# Side-chain changes in a minibinder against a DUF4440 domain-containing protein

The target is a DUF4440 domain-containing protein from Hyphomicrobiales.

Target sequence: MTSTLLDIARQEIVELHEFFVRWFVDDGSPAPDFSRFEKAMAADMTMIPPEGVILDRAAVVEHVRSARGKVAGDFSITIEDVWSAYEDQNSILACYVEVQWRNGQWSRRRSSVLLSKNSSAPLGIEWRHLHETWLQAPNASQAV

Starting binder sequence: SEDIEAEREALKEQFRWRLMFLFIAARVQSPEHRDSIRAALARAEARLEERGDLLSSDEIREMVEEAKDELER

A model of the two together, with the target as the first chain:
């Protein structure tokens, strides 16, 4: 049975965001294994969050490490609309929407990620570059 | 209203995460990215000036200064 690269990418994107939910919220259950996240990050990965700063692997990994249990309890993430913008033999540029419910607010990010094959990564695919933009930022403009 | 206050607190929380992220990046990532971090911090400061009614607190102002100090080390 052979999964397509898009199938593997979809699985990786979904699984990593399930890890984030279990990692950022401390509900008394044992923390998931941090190495699942860490081993999925390419040695030279970079990330651009919606604020536009360029983050390298050290910043991304240390942020996630330091944020264990720092998100209040009612937090969920749903991944929608995964599709392939480009593929070659070893890589896929996958696009998706990340929907969050956090602190009583919805938000939506549109993300593009370059994922490349690496047999040492948990699902055989590692995160090389992630670029995010807001579709729907948490709403503050109507507060007053 | 409780809804308005909850929304304000959610915005402050998101802003603190943004500042913490910038502080960590300033501390640990390679120097070639410092201009990007400096620009992002400047945008965060501009947002705080623009919407201090929603975002300002003693903690947030301290976090801004800590991130600025880290960038200049």
């Amino acid at each position: 049975m052979t999964s397509t690269l898009l199938d593997i990418a979809r699985q990786e994107i979904v699984e990593l965001h399930e890890f984030f939910v279990r990692w950022f919220v401390d509900d008394g259950s044992p923390a998931p294994d941090f190495s699942r996240f860490e081993k999925a990050m390419a040695a030279d990965m970079t990330m651009i969050p919606p604020e536009g700063v360029i983050l390298d692997r050290a910043a991304v990994v240390e942020h996630v490490r330091s944020a264990r249990g720092k998100v209040a309890g009612d937090f969920s993430i749903t991944i929608e609309d995964v599709w392939s913008a480009y593929e070659d033999q070893n890589s896929i540029l996958a696009c998706y929407v990340e929907v969050q419910w956090r602190n009583g607010q919805w938000s939506r990010r549109r993300s593009s990620v370059l994922l490349s094959k690496n047999s040492s990564a948990p699902l055989g695919i590692e995160w090389r570059h992630l670029h995010e933009t807001w579709l729907q930022a948490p709403n503050a403009s109507q507060a007053v | 209203s409780e809804d308005i206050e909850a929304e304000r607190e959610a915005l402050k929380e998101q802003f603190r995460w943004r500042l913490m992220f910038l502080f960590i990046a300033a501390r640990v990532q390679s120097p070639e990215h410092r201009d990007s971090i400096r620009a992002a911090l400047a945008r965060a400061e501009a947002r705080l000036e623009e919407r201090g009614d929603l975002l300002s607190s003693d903690e947030i102002r301290e976090m801004v200064e800590e991130a600025k100090d880290e960038l200049e080390r």

All structures and effects on binding described here are computed predictions, not laboratory measurements.

## Binder helices 1 and 2

In round 1, variant A25P+S30A shows a predicted loss in affinity relative to the starting design. Neither design is placed reliably on the target, so contacts cannot explain the loss, although proline may disturb helix 1.

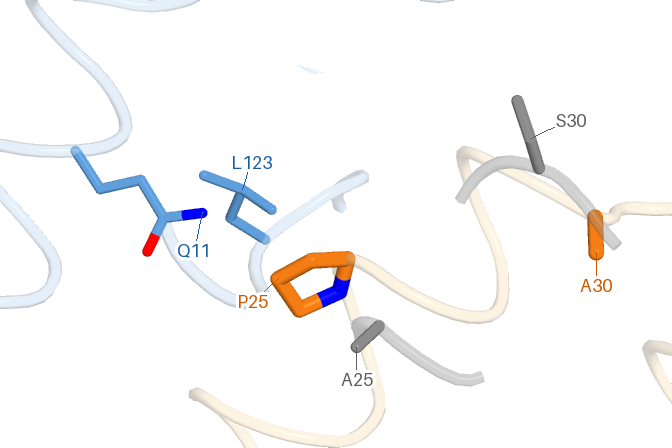
A25P+S30A near target Q11 and L123, with the old binder laid onto the new pose, old side chains in gray, new ones in orange and target residues in blue. In every panel, a dashed line is a polar contact in that particular model; the description keeps to bonds found in a majority of the models.

Carrying E13F+R18A in round 2, the binder is expected to attach less firmly. Both changes remove charges from helix 1, and the binding mode stays unresolved.

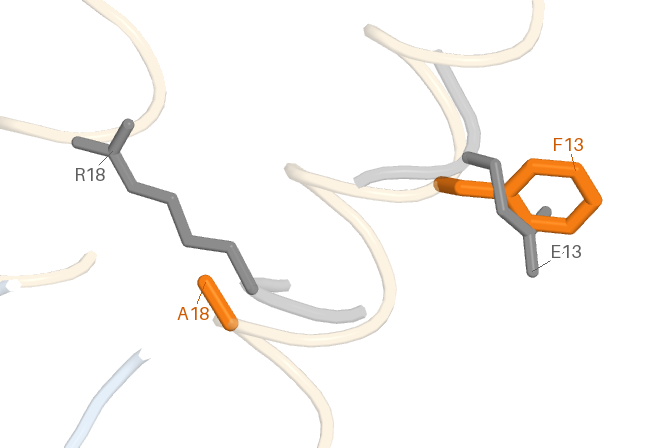
E13F+R18A, with the old binder laid onto the new pose and no target residue close enough to draw.

Round 3 evaluates Q29N+H33L, which hurts predicted binding. A shorter amide in the loop and a hydrophobic side chain in helix 2 still give no dependable placement.

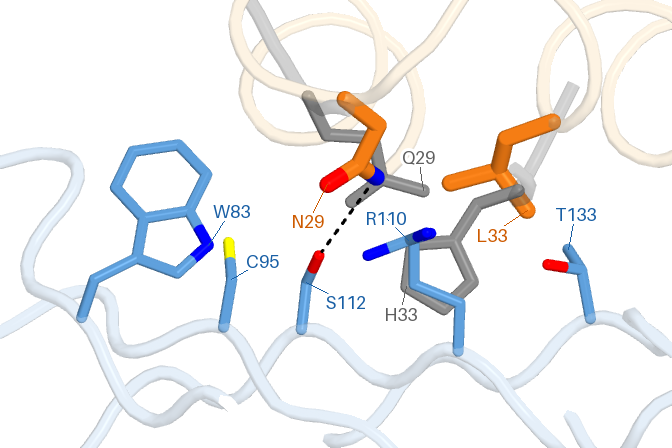
Q29N+H33L near target W83, C95 and R110, with the old binder laid onto the new pose.

In round 4, variant I37V gives a computed loss in affinity. The helix 2 side chain becomes slightly smaller, but there are no trustworthy contacts to interpret.

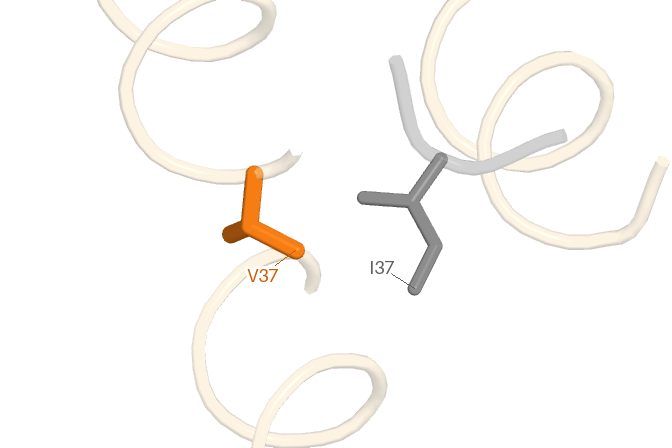
I37V, with the old binder laid onto the new pose and no target residue within drawing range.

With F21N+Q29N in round 5, the binder is predicted to hold less firmly. An aromatic ring in helix 1 gives way to a polar amide, and the placement remains uncertain. The starting design is still the current lead.

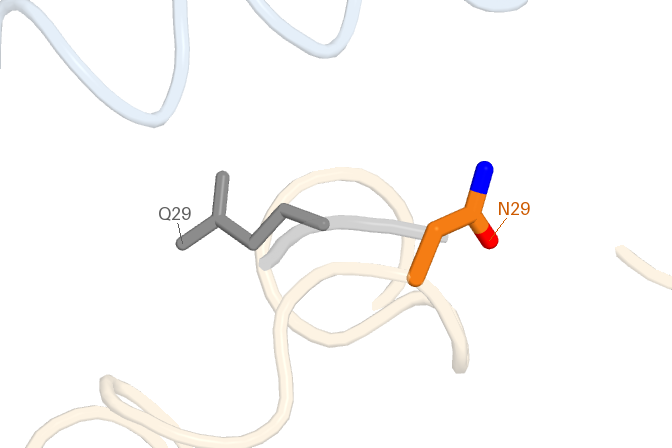
Q29N, with the old binder laid onto the new pose and no target residue near enough to show.

Round 6 tests I24T+H33Y, which greatly helps modelled binding and becomes the current lead. A defined interface appears, with binder T24 against target E62 and binder Y33 against target I54 and D56. Tyrosine offers a broad ring with a polar tip, and threonine may suit a charged neighbour better than isoleucine does, but their contributions cannot be separated.

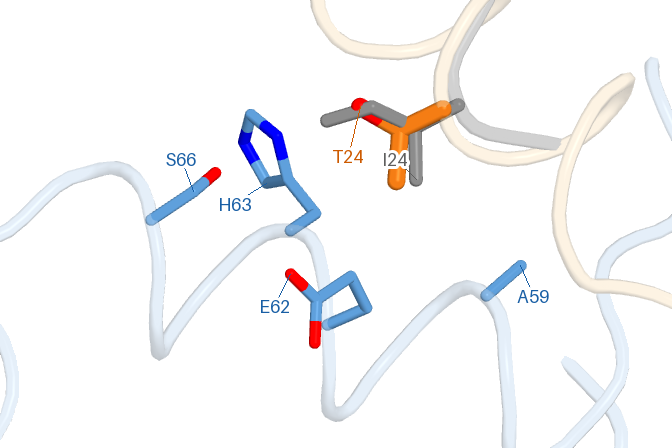
I24T beside target A59, E62, H63 and S66.

## The binder loop and target residues 54–56

In round 7, variant Q29S+V64I shows a predicted gain in affinity, and both changes are kept. Binder Q29 hydrogen-bonds to the backbone of target I54 and D56 and rests against L55, D56 and A59, whereas S29 simply hydrogen-bonds to D56. Binder position 64, in helix 3, has no steady target contact in either form. Binder W17, F21 and L22 also lose touch with target K70, P49 and V53, respectively, so the contacts do not readily explain the gain.

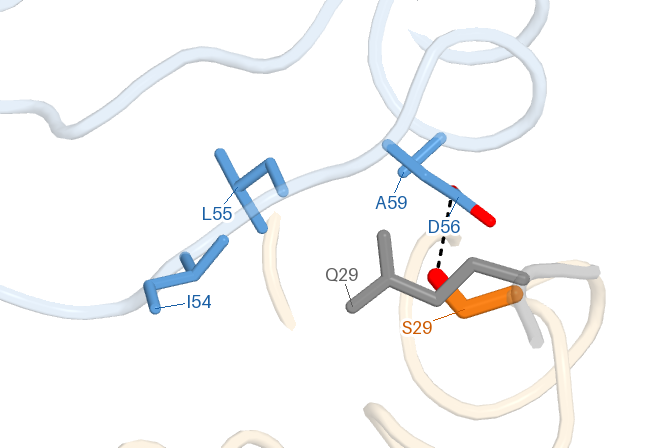
Q29S beside target I54, L55, D56 and A59.

Carrying A25P+I37R in round 8, the binder is expected to attach far less firmly, and the pair is dropped. In the current lead, binder A25 grazes target L55 and A59, and binder I37 leans on L55. The variant has no reliable placement. Proline may distort helix 1, and arginine puts a charge at a hydrophobic contact, so either could be responsible.

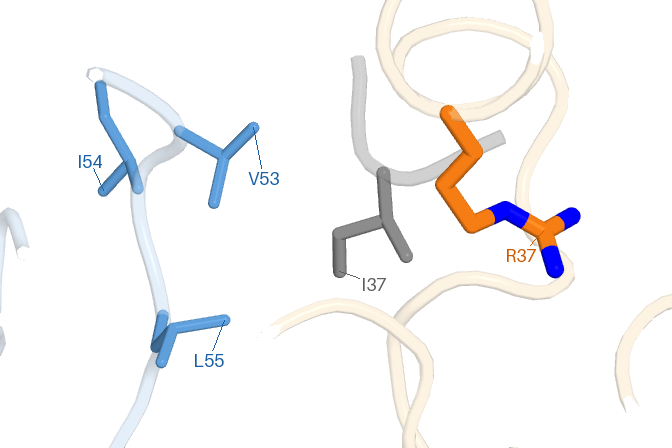
I37R with target V53, I54 and L55.

## The target-facing side of helix 1

Round 9 evaluates E7L, which helps predicted binding and is carried forward. Binder E7 lies against target A140, while L7 only brushes target Q105 and N139. Further along the helix, binder F21, L22 and T24 gain contacts with target V60, V53 and H63, respectively. The benefit may therefore be indirect, arising from how the helix sits.

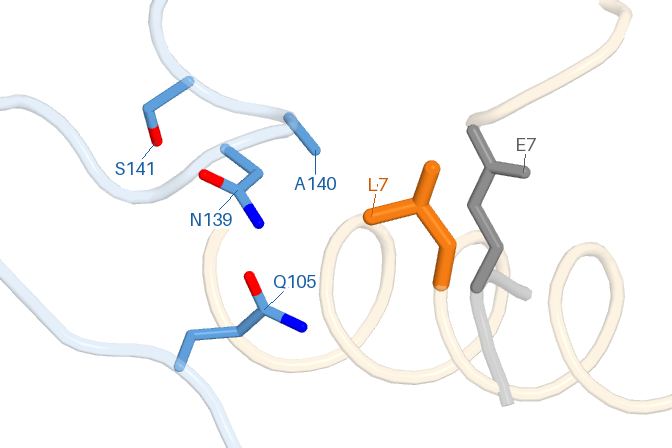
E7L near target Q105, N139, A140 and S141.

In round 10, variant E13H+W17D shows a large computed loss in affinity and is discarded. Binder W17 nestles among target F24, H63, A67, V71 and R102, whereas D17 makes only a salt bridge to R102. Binder H13 meets target N103 more lightly than E13 does. The binder also shifts, undoing the recently gained contacts with target V60 and H63 while making others. An ion pair probably cannot replace a large ring in this mostly hydrophobic site, though E13H may share the blame.

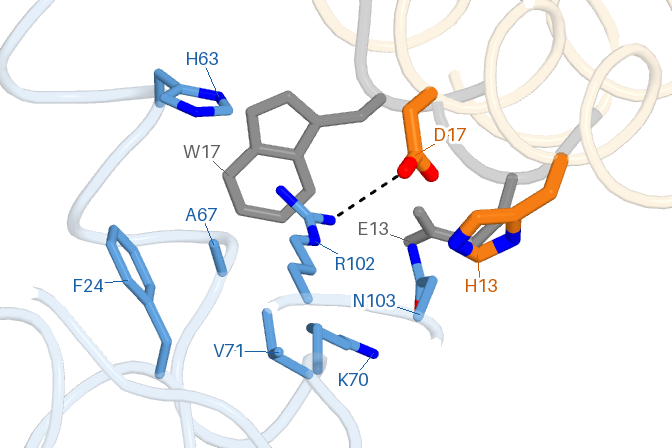
E13H+W17D among target F24, H63, V71, R102 and N103.

With A25L+R43A in round 11, the binder is predicted to hold far less firmly, and the current lead stands. Alanine cannot reproduce the salt bridge and backbone hydrogen bond that binder R43 makes with target E51. Leucine may also crowd the space beside target L55 and A59. Either effect could explain why the binding mode becomes uncertain.

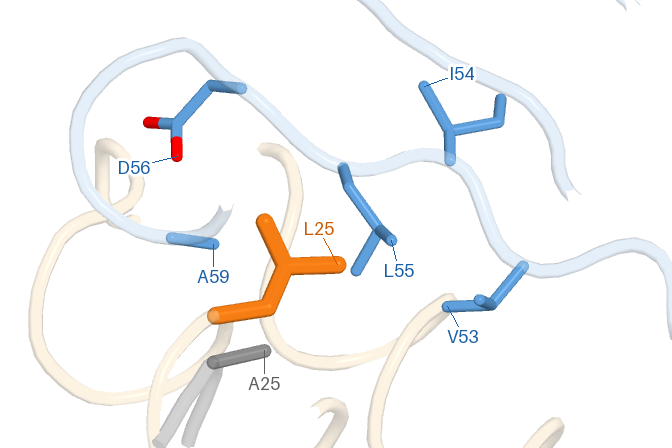
A25L near target V53, L55 and A59, with the variant laid onto the earlier design's pose.

Round 12 tests E13D+F21M, which helps modelled binding and becomes the current lead. Where binder E13 merely rests against target N103, D13 adds a hydrogen bond to it and a salt bridge to target R102. Binder M21 keeps the contacts of F21 with target L55 and H63 and exchanges V60 for P49. The shorter acid may position its charge better, and flexible methionine may fit the surface more closely, but neither change is tested alone.

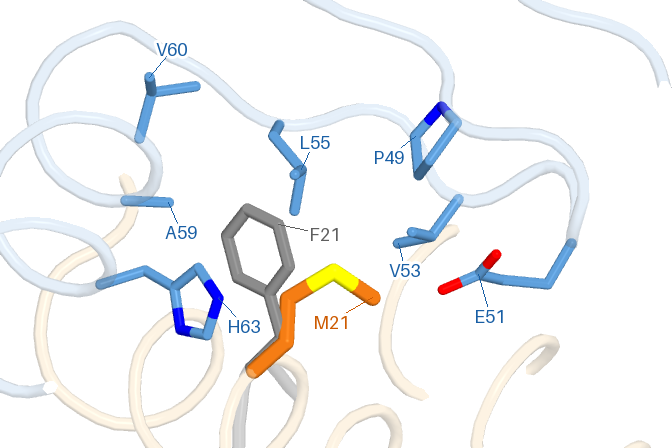
F21M among target P49, L55, V60 and H63.

In round 13, variant V28A gives a predicted loss in affinity and is not kept. Binder V28 covers target A58, A59 and E62, whereas A28 reaches only E62. Contacts elsewhere rearrange, and the hydrogen bond from binder D13 to target N103 disappears. Valine's branched side chain probably covers the target's small alanines in a way that a lone methyl group cannot.

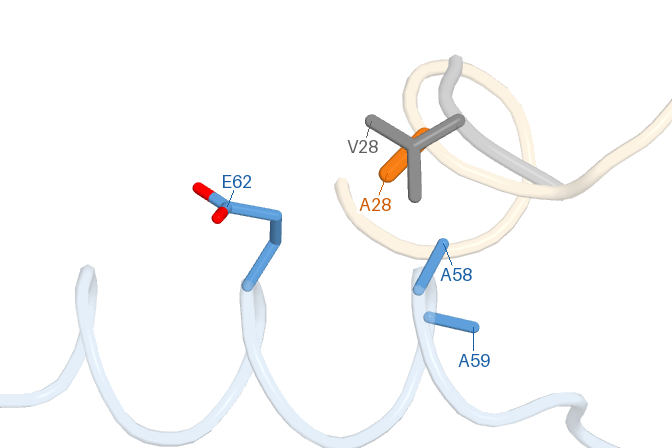
V28A beside target A58, A59 and E62.

## Target residues 58–71 and their surroundings

Carrying W17F+S30N in round 14, the binder is expected to attach far less firmly, so the current lead remains. Binder F17 touches the same target residues as W17, and binder N30 preserves the hydrogen bonds of S30 to target D56. Binder D13, however, loses its hold on target N103. The smaller ring may fill its site less well, but the contacts explain little of so large a loss.

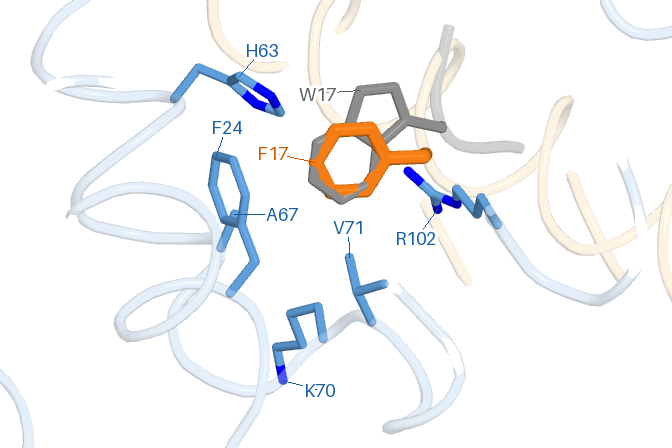
W17F among target F24, H63, A67, V71 and R102.

Round 15 evaluates A25H+R27H, which severely hurts predicted binding and is dropped. The binder no longer settles in a dependable position. Histidine, being shorter and mostly neutral, is unlikely to sustain the salt bridge from binder R27 to target E62. At binder position 25, it may also be too bulky beside target L55 and A59.

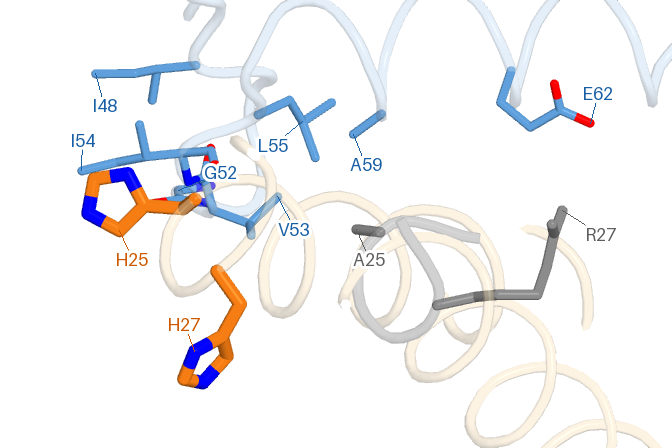
A25H+R27H near target L55, A59 and E62, with the variant laid onto the earlier design's pose.

In round 16, variant L7R+W17F shows a large modelled loss in affinity and is set aside. Binder position 7 moves its contact from target A143 to Q142, and F17 again keeps the neighbours of W17. Binder D13 loses its hydrogen bond to target N103, while binder M21 and L22 part from target P49 and V53. Its recurrence from round 14 makes W17F the likelier cause, although it is not isolated in either round.

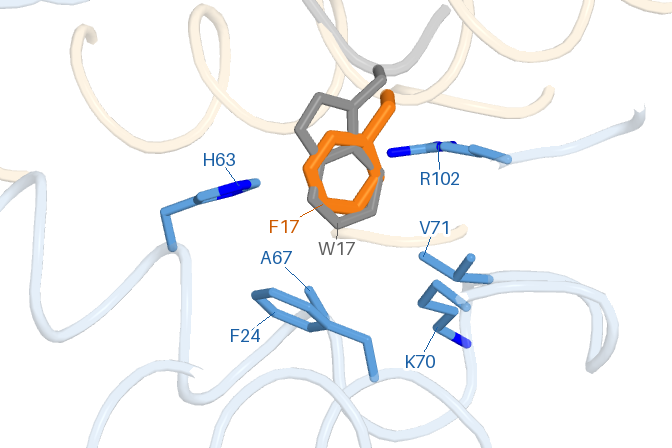
W17F with target F24, H63, K70, V71 and R102.

With L7M+D13V in round 17, the binder is predicted to hold far less firmly, and neither change is kept. Binder M7 meets target Q142 instead of A143. Binder V13 still touches target N103 but can form neither the hydrogen bond to it nor the salt bridge to R102. Binder S36 and R43 also lose hydrogen bonds to the backbone of target I54 and E51. These missing polar links plausibly account for much of the loss.

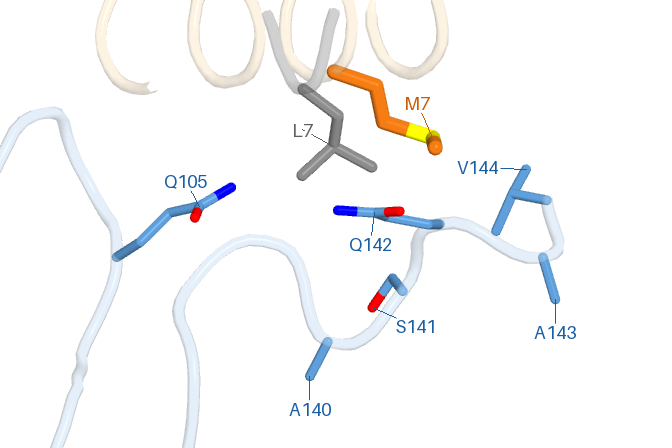
L7M near target Q105, Q142 and A143.

Round 18 tests Q14D+V28W, which greatly hurts computed binding and is discarded. In the current lead, binder Q14 lies against target P138 and binder V28 against target A58, A59 and E62, but the variant cannot be placed with confidence. Tryptophan may be too large for the valine's site, though the new charge at position 14 could also matter.

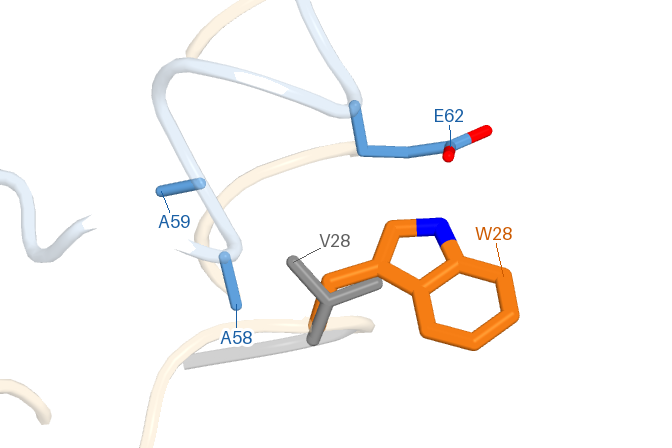
V28W near target A58, A59 and E62, with the variant laid onto the earlier design's pose.

## The interface as a whole

The best design overall comes from round 12. It carries E7L+E13D+F21M+I24T+Q29S+H33Y+V64I, has a confidently modelled interface and is predicted to bind far better than the starting design.

Final binder sequence: SEDIEALREALKDQFRWRLMMLFTAARVSSPEYRDSIRAALARAEARLEERGDLLSSDEIREMIEEAKDELER

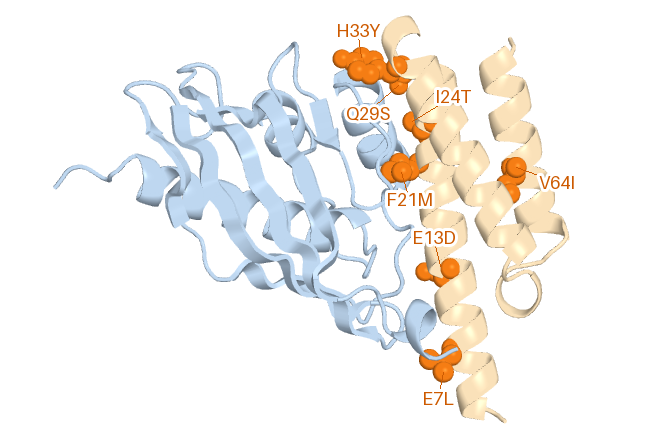
The final complex, with the target in pale blue, the binder in pale orange and side chains that differ from the start as orange spheres.

The predictions favor a binder whose first helix presents a hydrophobic centre with polar edges. Tryptophan at position 17 occupies the site lined by target F24, H63, A67, V71 and R102. Methionine at 21 covers target P49, L55 and H63, and a mid-sized valine at 28 covers target A58 and A59. Around them, aspartate at 13 pairs with target R102 and N103, while threonine at 24 and arginine at 27 meet target E62. Leucine is preferred to glutamate at 7, perhaps indirectly.

Along target residues 51–56, the favored design offers serines at 29 and 30 for hydrogen bonds to D56, tyrosine at 33 against I54 and D56, and donors at 36 and 43 for the target backbone.

The predictions disfavor shrinking binder V28. On the less certain evidence of paired changes, they also argue against tryptophan at 28, proline or bulky residues at 25, smaller or charged residues at 17, a charge at 37, and removing the charges at 13, 27 and 43.